# Mutations in a minibinder against an Intrasporangiaceae cupin

Target, a cupin from Intrasporangiaceae: MTEQTNHANHADHQDRADRADRADHPADHETVDLVAAGASLLEAARSQANGHASTLVVGGTAQRAVLMALTAGSALGEHDSPPAATFQVVTGSARLYAVDGPSWTVRTGEVVAIPSARHGVEALEDCVILLTVALA

Starting design, an 81-residue minibinder: MSFEEIKKALRNPEERERLLRELLQAKMEGKPFSAEVGDLHDFLSINVPFPRSAFRRPKSEEDIERTYRIMDRKVREYLRQ

The two are predicted to dock like this:
Amino acid sequence: MTEQTNHANHADHQDRADRADRADHPADHETVDLVAAGASLLEAARSQANGHASTLVVGGTAQRAVLMALTAGSALGEHDSPPAATFQVVTGSARLYAVDGPSWTVRTGEVVAIPSARHGVEALEDCVILLTVALA
Amino acid sequence: MSFEEIKKALRNPEERERLLRELLQAKMEGKPFSAEVGDLHDFLSINVPFPRSAFRRPKSEEDIERTYRIMDRKVREYLRQ
């Protein structure tokens, strides 16, 4: 007898379900076209009241990559830095700045390490950025 | 909402539940986010270490409830640091 559909109703295998949730999932390794996904995010950002939209492109509990689109003049508020992060511009340009500190104009194709100080982001034109962060 | 305002709101259990459920409902329905919900989504995506499954679009009220419990737990863990 074939097993009742793969993995349906395996309550007594809770340990396996927990391990499966932590294991590499094949969908977590699909490639993402950052330019095409970014263009779609910009359209979404234009329809959202805050002027920005984001999507998770690489997931995980220890590190993450987030693609974000911002319309010209919109901003991400100032906040504390994660332990380590990079700020990369896929299209357009943006300003990354440390509170009471230096700022960087980051343009298409450029990347910079996010400062350990509190920081913020301003979109200088419609832009798409890739944030890669360490969470633990 | 700024990330600091979102972080403060998430410390309040009643506000946290409202915000998380509103986000999940908007995702299930496929509607554009309000500014508050959009800012929440950005904050969570950047800062809180959810499993990737928590970011998938819910398909039912049961999915919303399950995902909410995951998100609530991870947000509380994040805020305790």
């Amino acid at each position: 007898m074939t097993e009742q559909t793969n993995h349906a109703n395996h309550a007594d295998h809770q340990d396996r379900a927990d391990r499966a949730d932590r294991a590499d999932h094949p969908a977590d390794h699909e490639t993402v076209d950052l330019v095409a996904a970014g263009a779609s995010l910009l359209e979404a950002a234009r329809s959202q009241a805050n002027g920005h939209a984001s999507t998770l492109v690489v997931g995980g509990t220890a590190q993450r990559a987030v693609l974000m689109a911002l319309t010209a003049g919109s901003a991400l508020g100032e906040h504390d830095s994660p332990p380590a992060a990079t700020f990369q511009v896929v299209t357009g340009s943006a300003r990354l700045y440390a509170v009471d500190g230096p700022s960087w104009t980051v343009r298409t194709g450029e990347v910079v390490a996010i400062p350990s100080a509190r920081h913020g982001v301003e979109a200088l034109e419609d832009c798409v950025i890739l944030l890669t962060v360490a969470l633990a | 909402m700024s990330f600091e305002e979102i972080k403060k709101a998430l410390r309040n259990p009643e506000e946290r539940e409202r915000l998380l459920r509103e986000l999940l409902q908007a995702k299930m329905e496929g509607k554009p986010f309000s500014a508050e919900v959009g800012d929440l989504h950005d904050f969570l995506s950047i800062n809180v270490p959810f499993p990737r499954s928590a970011f998938r679009r819910p398909k039912s009220e049961e999915d919303i409830e399950r995902t909410y419990r995951i998100m609530d737990r991870k947000v509380r863990e994040y805020l305790r640091q």

The site lay across target strands bearing hydrophobic L56, V66, M68 and L131 and polar H52, S54 and R64, and extended into nearby loops. Binder helix 3 rested on these strands, while its flanking loops and helix 1 reached the edges of the site. All structures and binding effects reported here were computed, not measured.

Each candidate was made from the best design so far and compared with it. Target residues are identified as such, and all others belong to the binder.

1. A35->P was predicted to be binding-neutral. In helix 3, alanine had rested against target N50, whereas proline met target A49. The L44 backbone also lost its hydrogen bond to target R64. The starting design was retained.

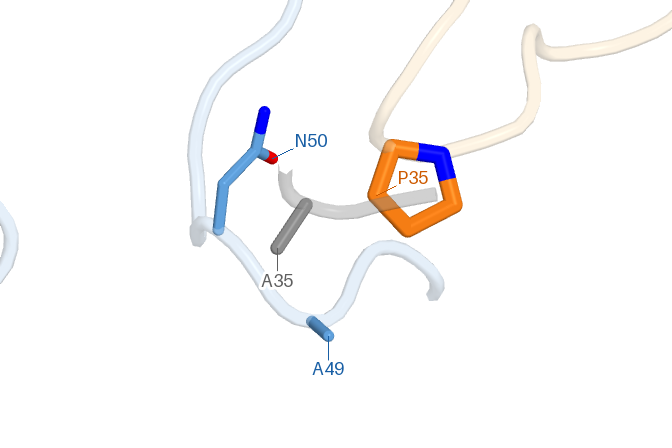
A35->P beside target A49 and N50, with the old side chain in gray, the new one in orange and target residues in blue. Throughout, dashed lines are the polar contacts of just the one model drawn; the text goes by what most predictions agree on, which may be fewer bonds.

2. The A35->E + F50->M variant, modelled with the target, seemed no different as a binder and was set aside. Glutamate still lay against target N50. Loop residue 50 still bonded to target R64 through its backbone, an interaction that needs no aromatic ring.

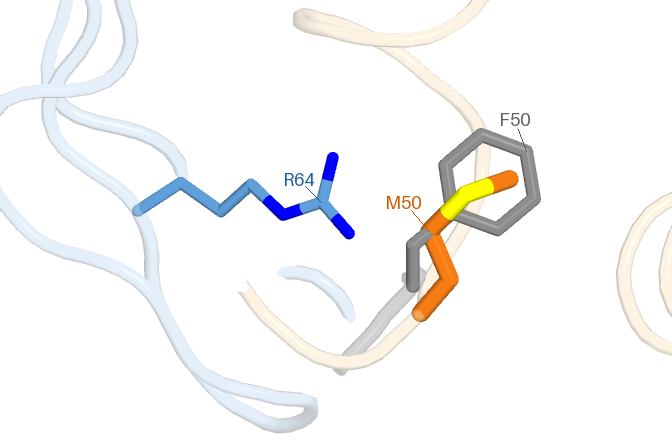
F50->M beside target R64.

3. The computed outcome of F33->L + R56->Q was no real change in binding, and neither loop mutation was kept. Leucine took over the ring's contact with target Q48. R56 had only grazed target D28, so glutamine had little to forfeit.

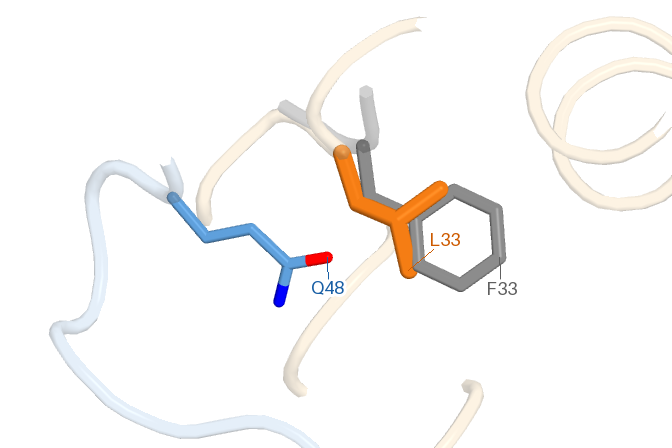
F33->L next to target Q48.

4. P51->D was neutral for predicted binding and was not adopted. This loop position traded marginal contacts with target D21 and T61 for equally faint ones with target R22 and L56. The added charge formed no salt bridge.

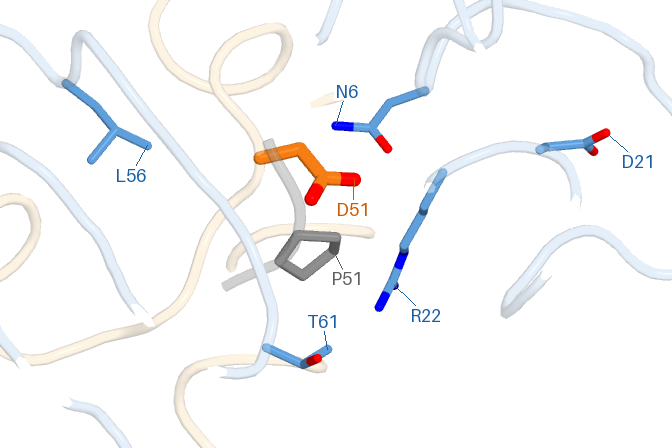
P51->D with target D21, R22, L56 and T61.

5. S45->M + D63->E gave a far stronger binder in the model and became the best design so far. In helix 3, serine had packed only against target V66. Methionine spread across target S54, T55, L56 and V66, keeping the backbone bond to target R64. Nearby, the F33 and G38 backbones gained hydrogen bonds to target A49 and N50, respectively, and D42 switched a bond from target S54 to N50. Residue 63, in helix 4, made no lasting target contact in either form. Better coverage of the hydrophobic strand surface by methionine was therefore the likelier cause, although the mutations were not tested separately.

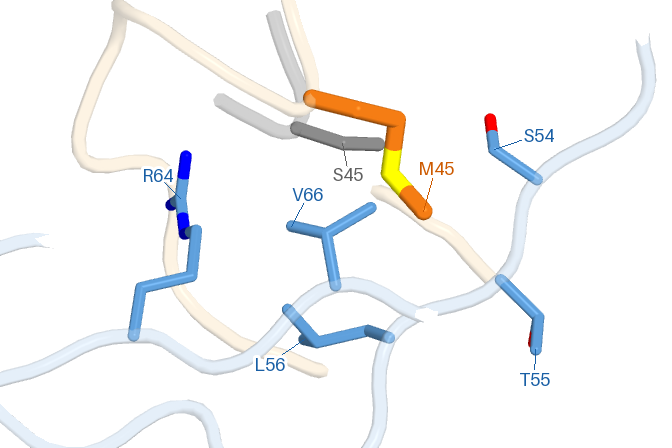
S45->M among target S54, T55, L56, R64 and V66.

6. The predicted outcome of F33->I + M45->S was a large loss of binding, and the pair was rejected. Serine no longer reached target S54, T55 or L56, while isoleucine lost the contacts of F33 with target Q48 and A49. The result fitted a need for a long side chain at 45, but either mutation could have contributed.

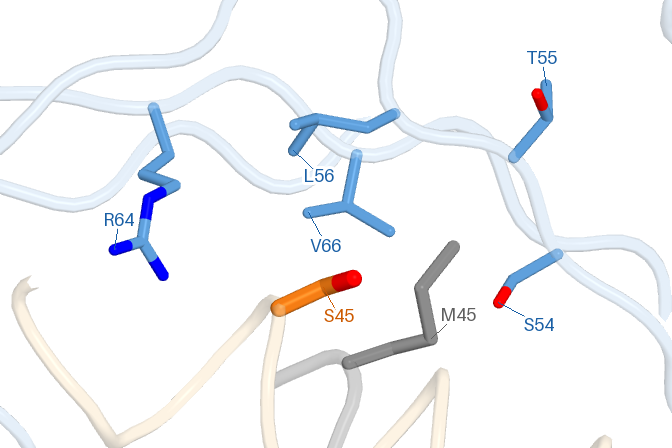
M45->S among target S54, T55, L56, R64 and V66.

7. E4->D + F33->Q was computed to be binding-neutral and was not carried forward. In helix 1, aspartate kept the salt bridge to target R118 but no longer packed against it. Glutamine preserved the contacts of F33 and added a hydrogen bond to target Q48, suggesting that the ring was dispensable if the loop stayed in place.

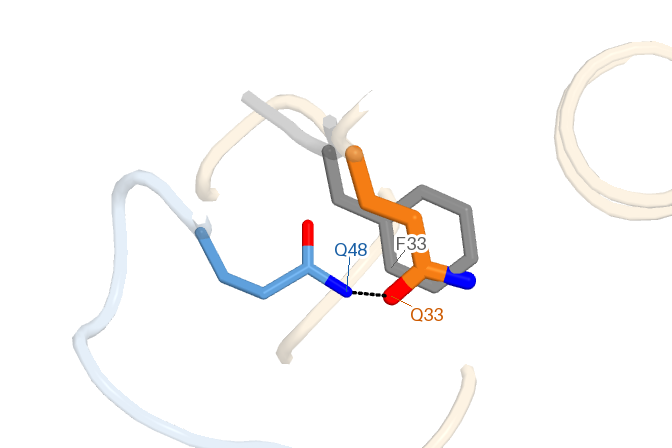
F33->Q beside target Q48.

8. The modelled K7->R variant appeared to bind no differently, so lysine stayed. It had only brushed target D80, and arginine, despite carrying the same complementary charge, found no steady partner.

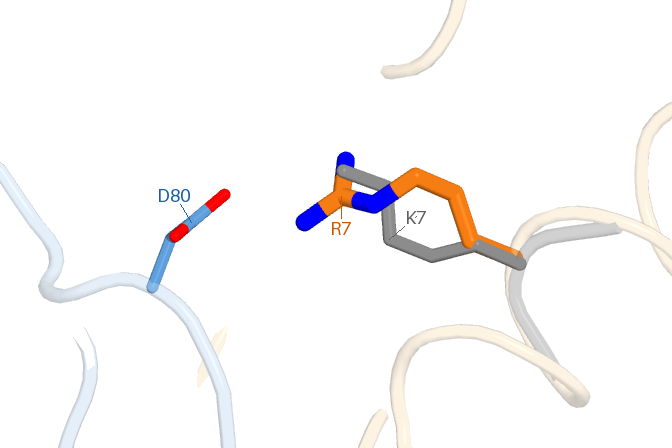
K7->R near target D80.

9. The outcome of G38->T + M45->Q was a predicted loss of binding, and both were discarded. Threonine bonded to target Q48 and touched target H52, replacing glycine's backbone bond to target N50. Glutamine retained contact with target T55 and V66, but formed hydrogen bonds to target S54 and the L56 backbone where methionine had packed. Polar bonds may have been a poor substitute for hydrophobic coverage, or added bulk at 38 may have displaced its neighbors, since F33 lost its bond to target A49.

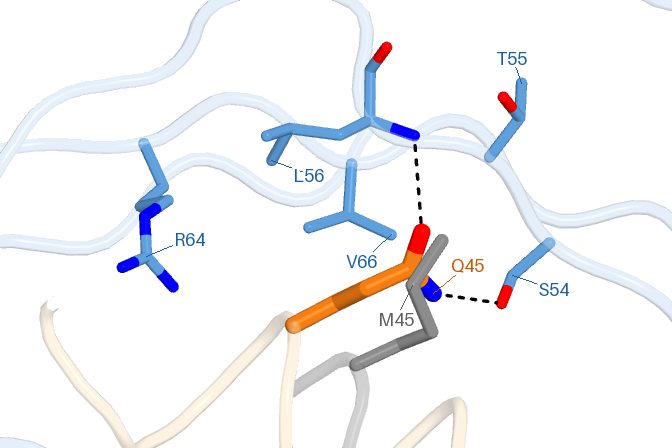
M45->Q with target S54, T55, L56, R64 and V66.

10. N47->M + F50->V was a gain for predicted binding and became the best design so far. In helix 3, asparagine had made no consistent target contact, whereas methionine lightly touched target D80, P82 and L135. Valine maintained the loop's backbone bond to target R64. Extra nonpolar contact at the rim may have helped, but these small differences did not establish which mutation mattered.

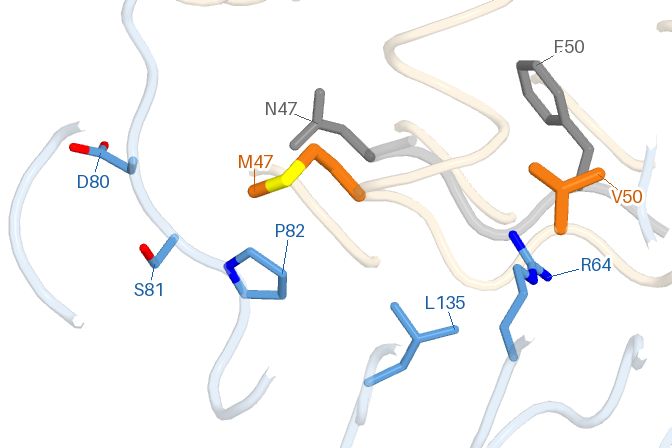
N47->M + F50->V with target R64, D80, S81, P82 and L135.

11. The F3->T + P49->Q variant seemed a weaker binder in the modelled complex and was dropped. Threonine bonded to the backbone of target E78 but lost the ring's contact with target L76. Glutamine stayed against target L135 and bonded to the backbone of target T61. The new bonds may not have repaid the loss of hydrophobic packing or of proline's rigidity in the loop.

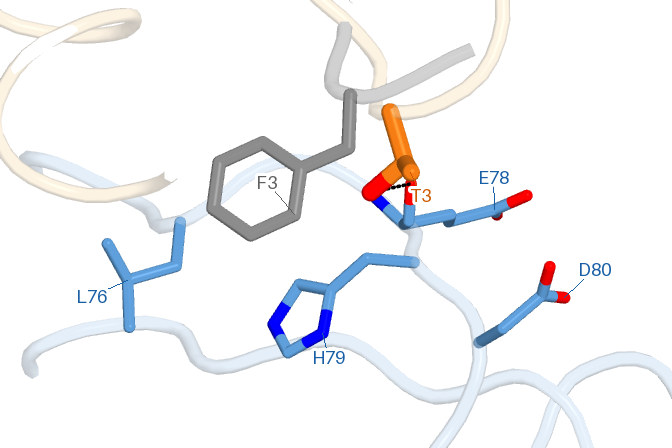
F3->T beside target L76, E78, H79 and D80.

12. The computed outcome of G38->S + V48->L was a loss of binding, so neither was kept. Serine only skimmed target N50 and H52, and leucine preserved the backbone bond to target R64. Elsewhere, D42 switched from target N50 to S54, L44 lost its bond to target R64, and I46 left target M68. Added bulk at either position may have shifted helix 3.

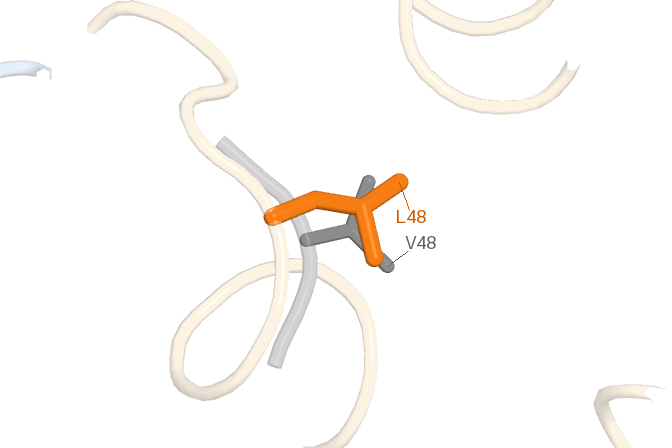
V48->L, with no target residue near enough to be drawn.

13. E4->D was a predicted gain for binding and gave the new best design so far. The shorter side chain stopped packing against target R118 but kept the salt bridge, and it remained near the like charge of target D80. These contacts did not explain the gain. The same mutation had been neutral in candidate 7, where it accompanied F33->Q in an earlier design.

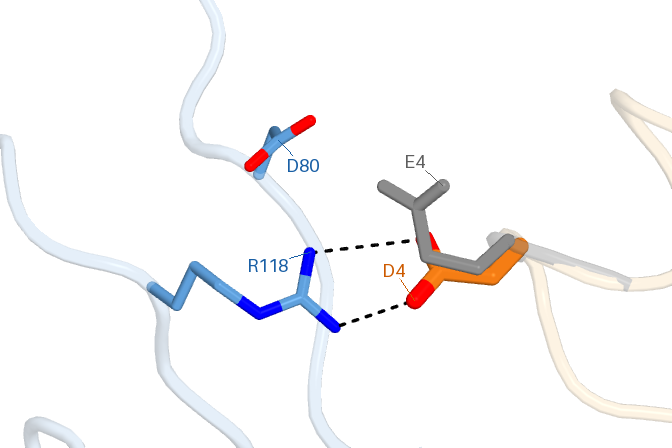
E4->D with target D80 and R118.

14. The M47->Y + R52->A variant appeared to bind more weakly in the model and was rejected. Tyrosine settled against target P82 and bonded to the backbone of target D80. Alanine gave up arginine's salt bridge to target D28, its bond to the backbone of target V57 and nearly all its packing on target H25, A27 and L56. Removal of this loop anchor was the more plausible cause, though tyrosine could not be excluded.

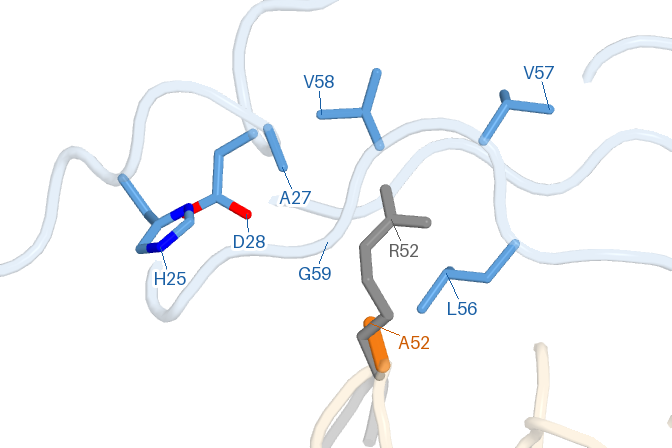
R52->A among target H25, A27, D28, L56 and V57.

15. The predicted outcome of H41->Y + V48->A was a large loss of binding, and the candidate was discarded. H41 had hydrogen-bonded to target S54, and the V48 backbone to target R64. The variant could not be placed reliably on the target, so its contacts offered no explanation. Tyrosine may have been too large for the histidine site, or alanine too small to support the loop.

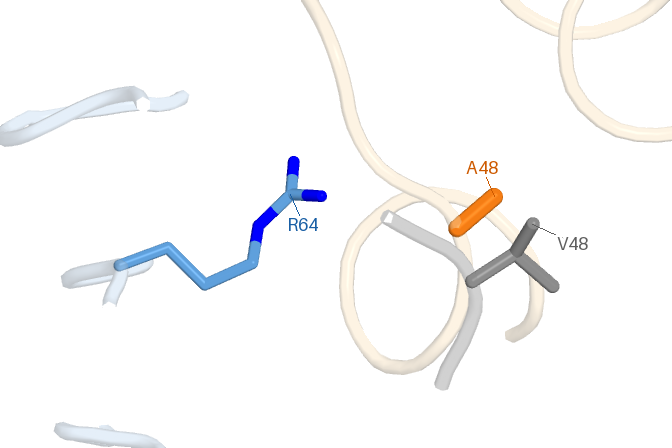
V48->A near target R64.

16. I46->F was a loss for predicted binding, and isoleucine was retained. From helix 3, the ring reached target V66 and L76 in addition to M68 and L131. However, D42 lost its bond to target N50 and its packing on target H52 and M68, and bonded to target S54 instead. The larger residue apparently suited the patch chemically but disturbed the neighboring helical turn.

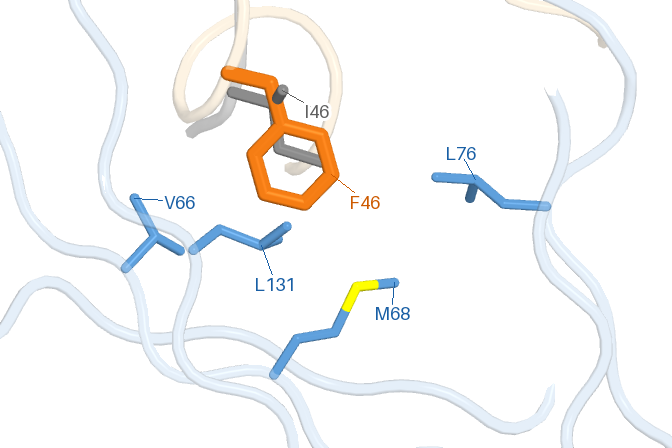
I46->F among target V66, M68, L76 and L131.

17. The S53->V variant, modelled in the complex, seemed unchanged as a binder and was not kept. This loop position stayed peripheral, with serine grazing target D21 and valine grazing target A20 and H25.

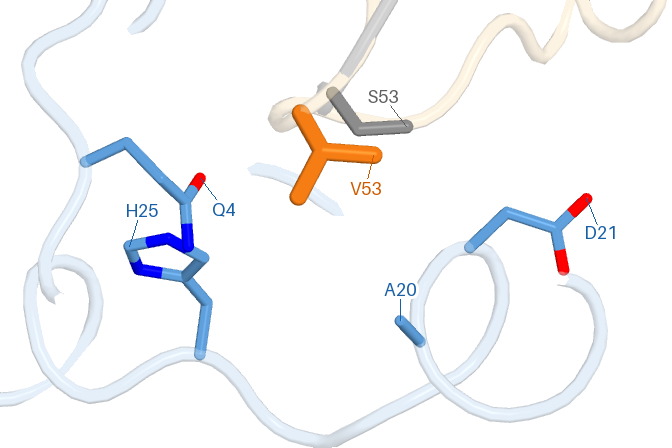
S53->V with target Q4, A20, D21 and H25.

18. The outcome of R73->L was no real change in computed binding, and arginine stayed. This helix 4 position had lain outside the interface, and leucine made only a glancing contact with target Q14.

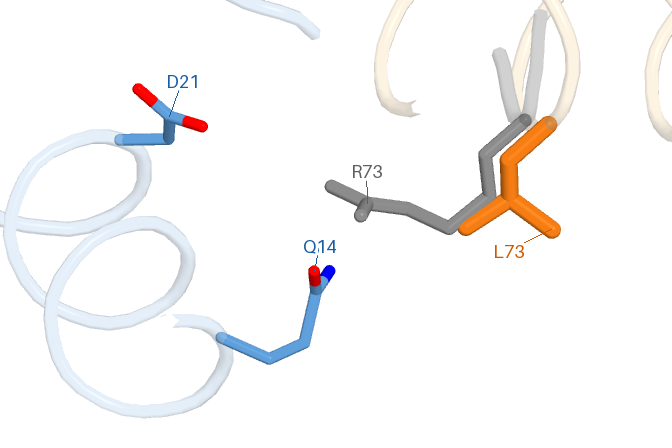
R73->L near target Q14 and D21.

19. V50->L + P51->E was predicted to be binding-neutral and was not adopted. The backbone bond from residue 50 to target R64 again survived a change of side chain. Glutamate lay against target T61, whereas proline had met target D21.

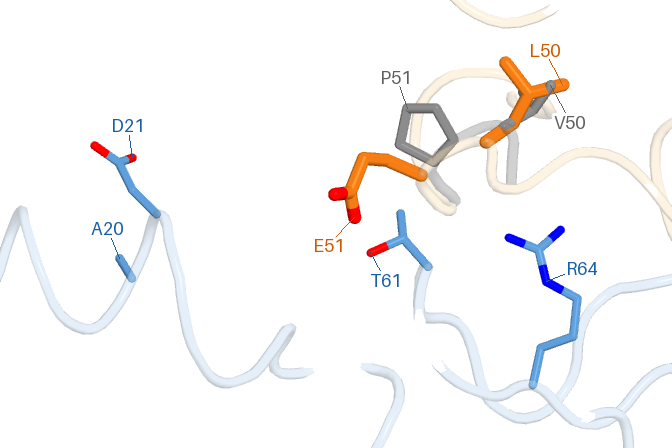
V50->L + P51->E with target A20, D21, T61 and R64.

The best design overall was candidate 13, which carried E4->D + S45->M + N47->M + F50->V + D63->E. It was predicted to bind far better than the starting design, and its interface was modelled with confidence.

Final sequence: MSFDEIKKALRNPEERERLLRELLQAKMEGKPFSAEVGDLHDFLMIMVPVPRSAFRRPKSEEEIERTYRIMDRKVREYLRQ

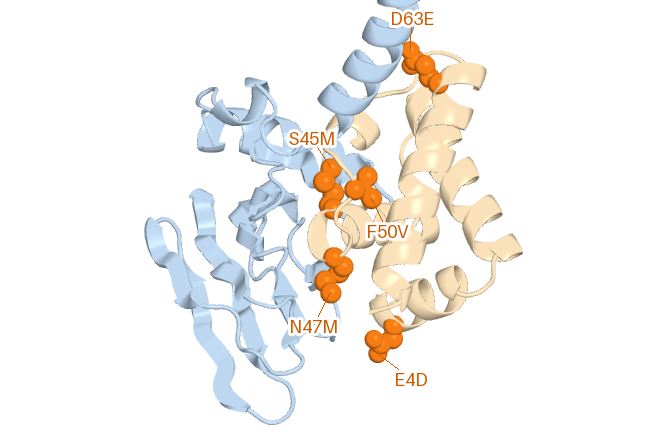
The final complex, with the target in pale blue, the binder in pale orange and side chains that differ from the start as orange spheres.

The predictions favored a closely fitted hydrophobic face on helix 3, with a long, flexible methionine at 45 over target T55, L56 and V66, and isoleucine rather than phenylalanine at 46 against target M68 and L131. Beside them, polar D39, H41 and D42 supplied hydrogen bonds to target N50, H52 and S54. A switch of D42 from target N50 to S54 accompanied every predicted loss with a reliable structure, although it was not shown to be the cause.

Around this core, the favored designs had an aromatic residue at 3, a short acid at 4 for target R118, and arginine at 52 for target D28 and its neighbors. Methionine at 47 and valine at 50 were favored as a pair. Backbone bonds held residue 33 to target Q48 and A49, and residues 48 and 50 to target R64, while peripheral positions 7, 51, 53 and 73 tolerated the mutations tried. With the caution that the evidence came from paired mutations, the predictions argued against a short or polar residue at 45, a side chain larger than glycine's at 38, and the replacements tried for F3, H41, V48, P49 and R52. They did not favor extra hydrogen bonds gained at the expense of existing packing.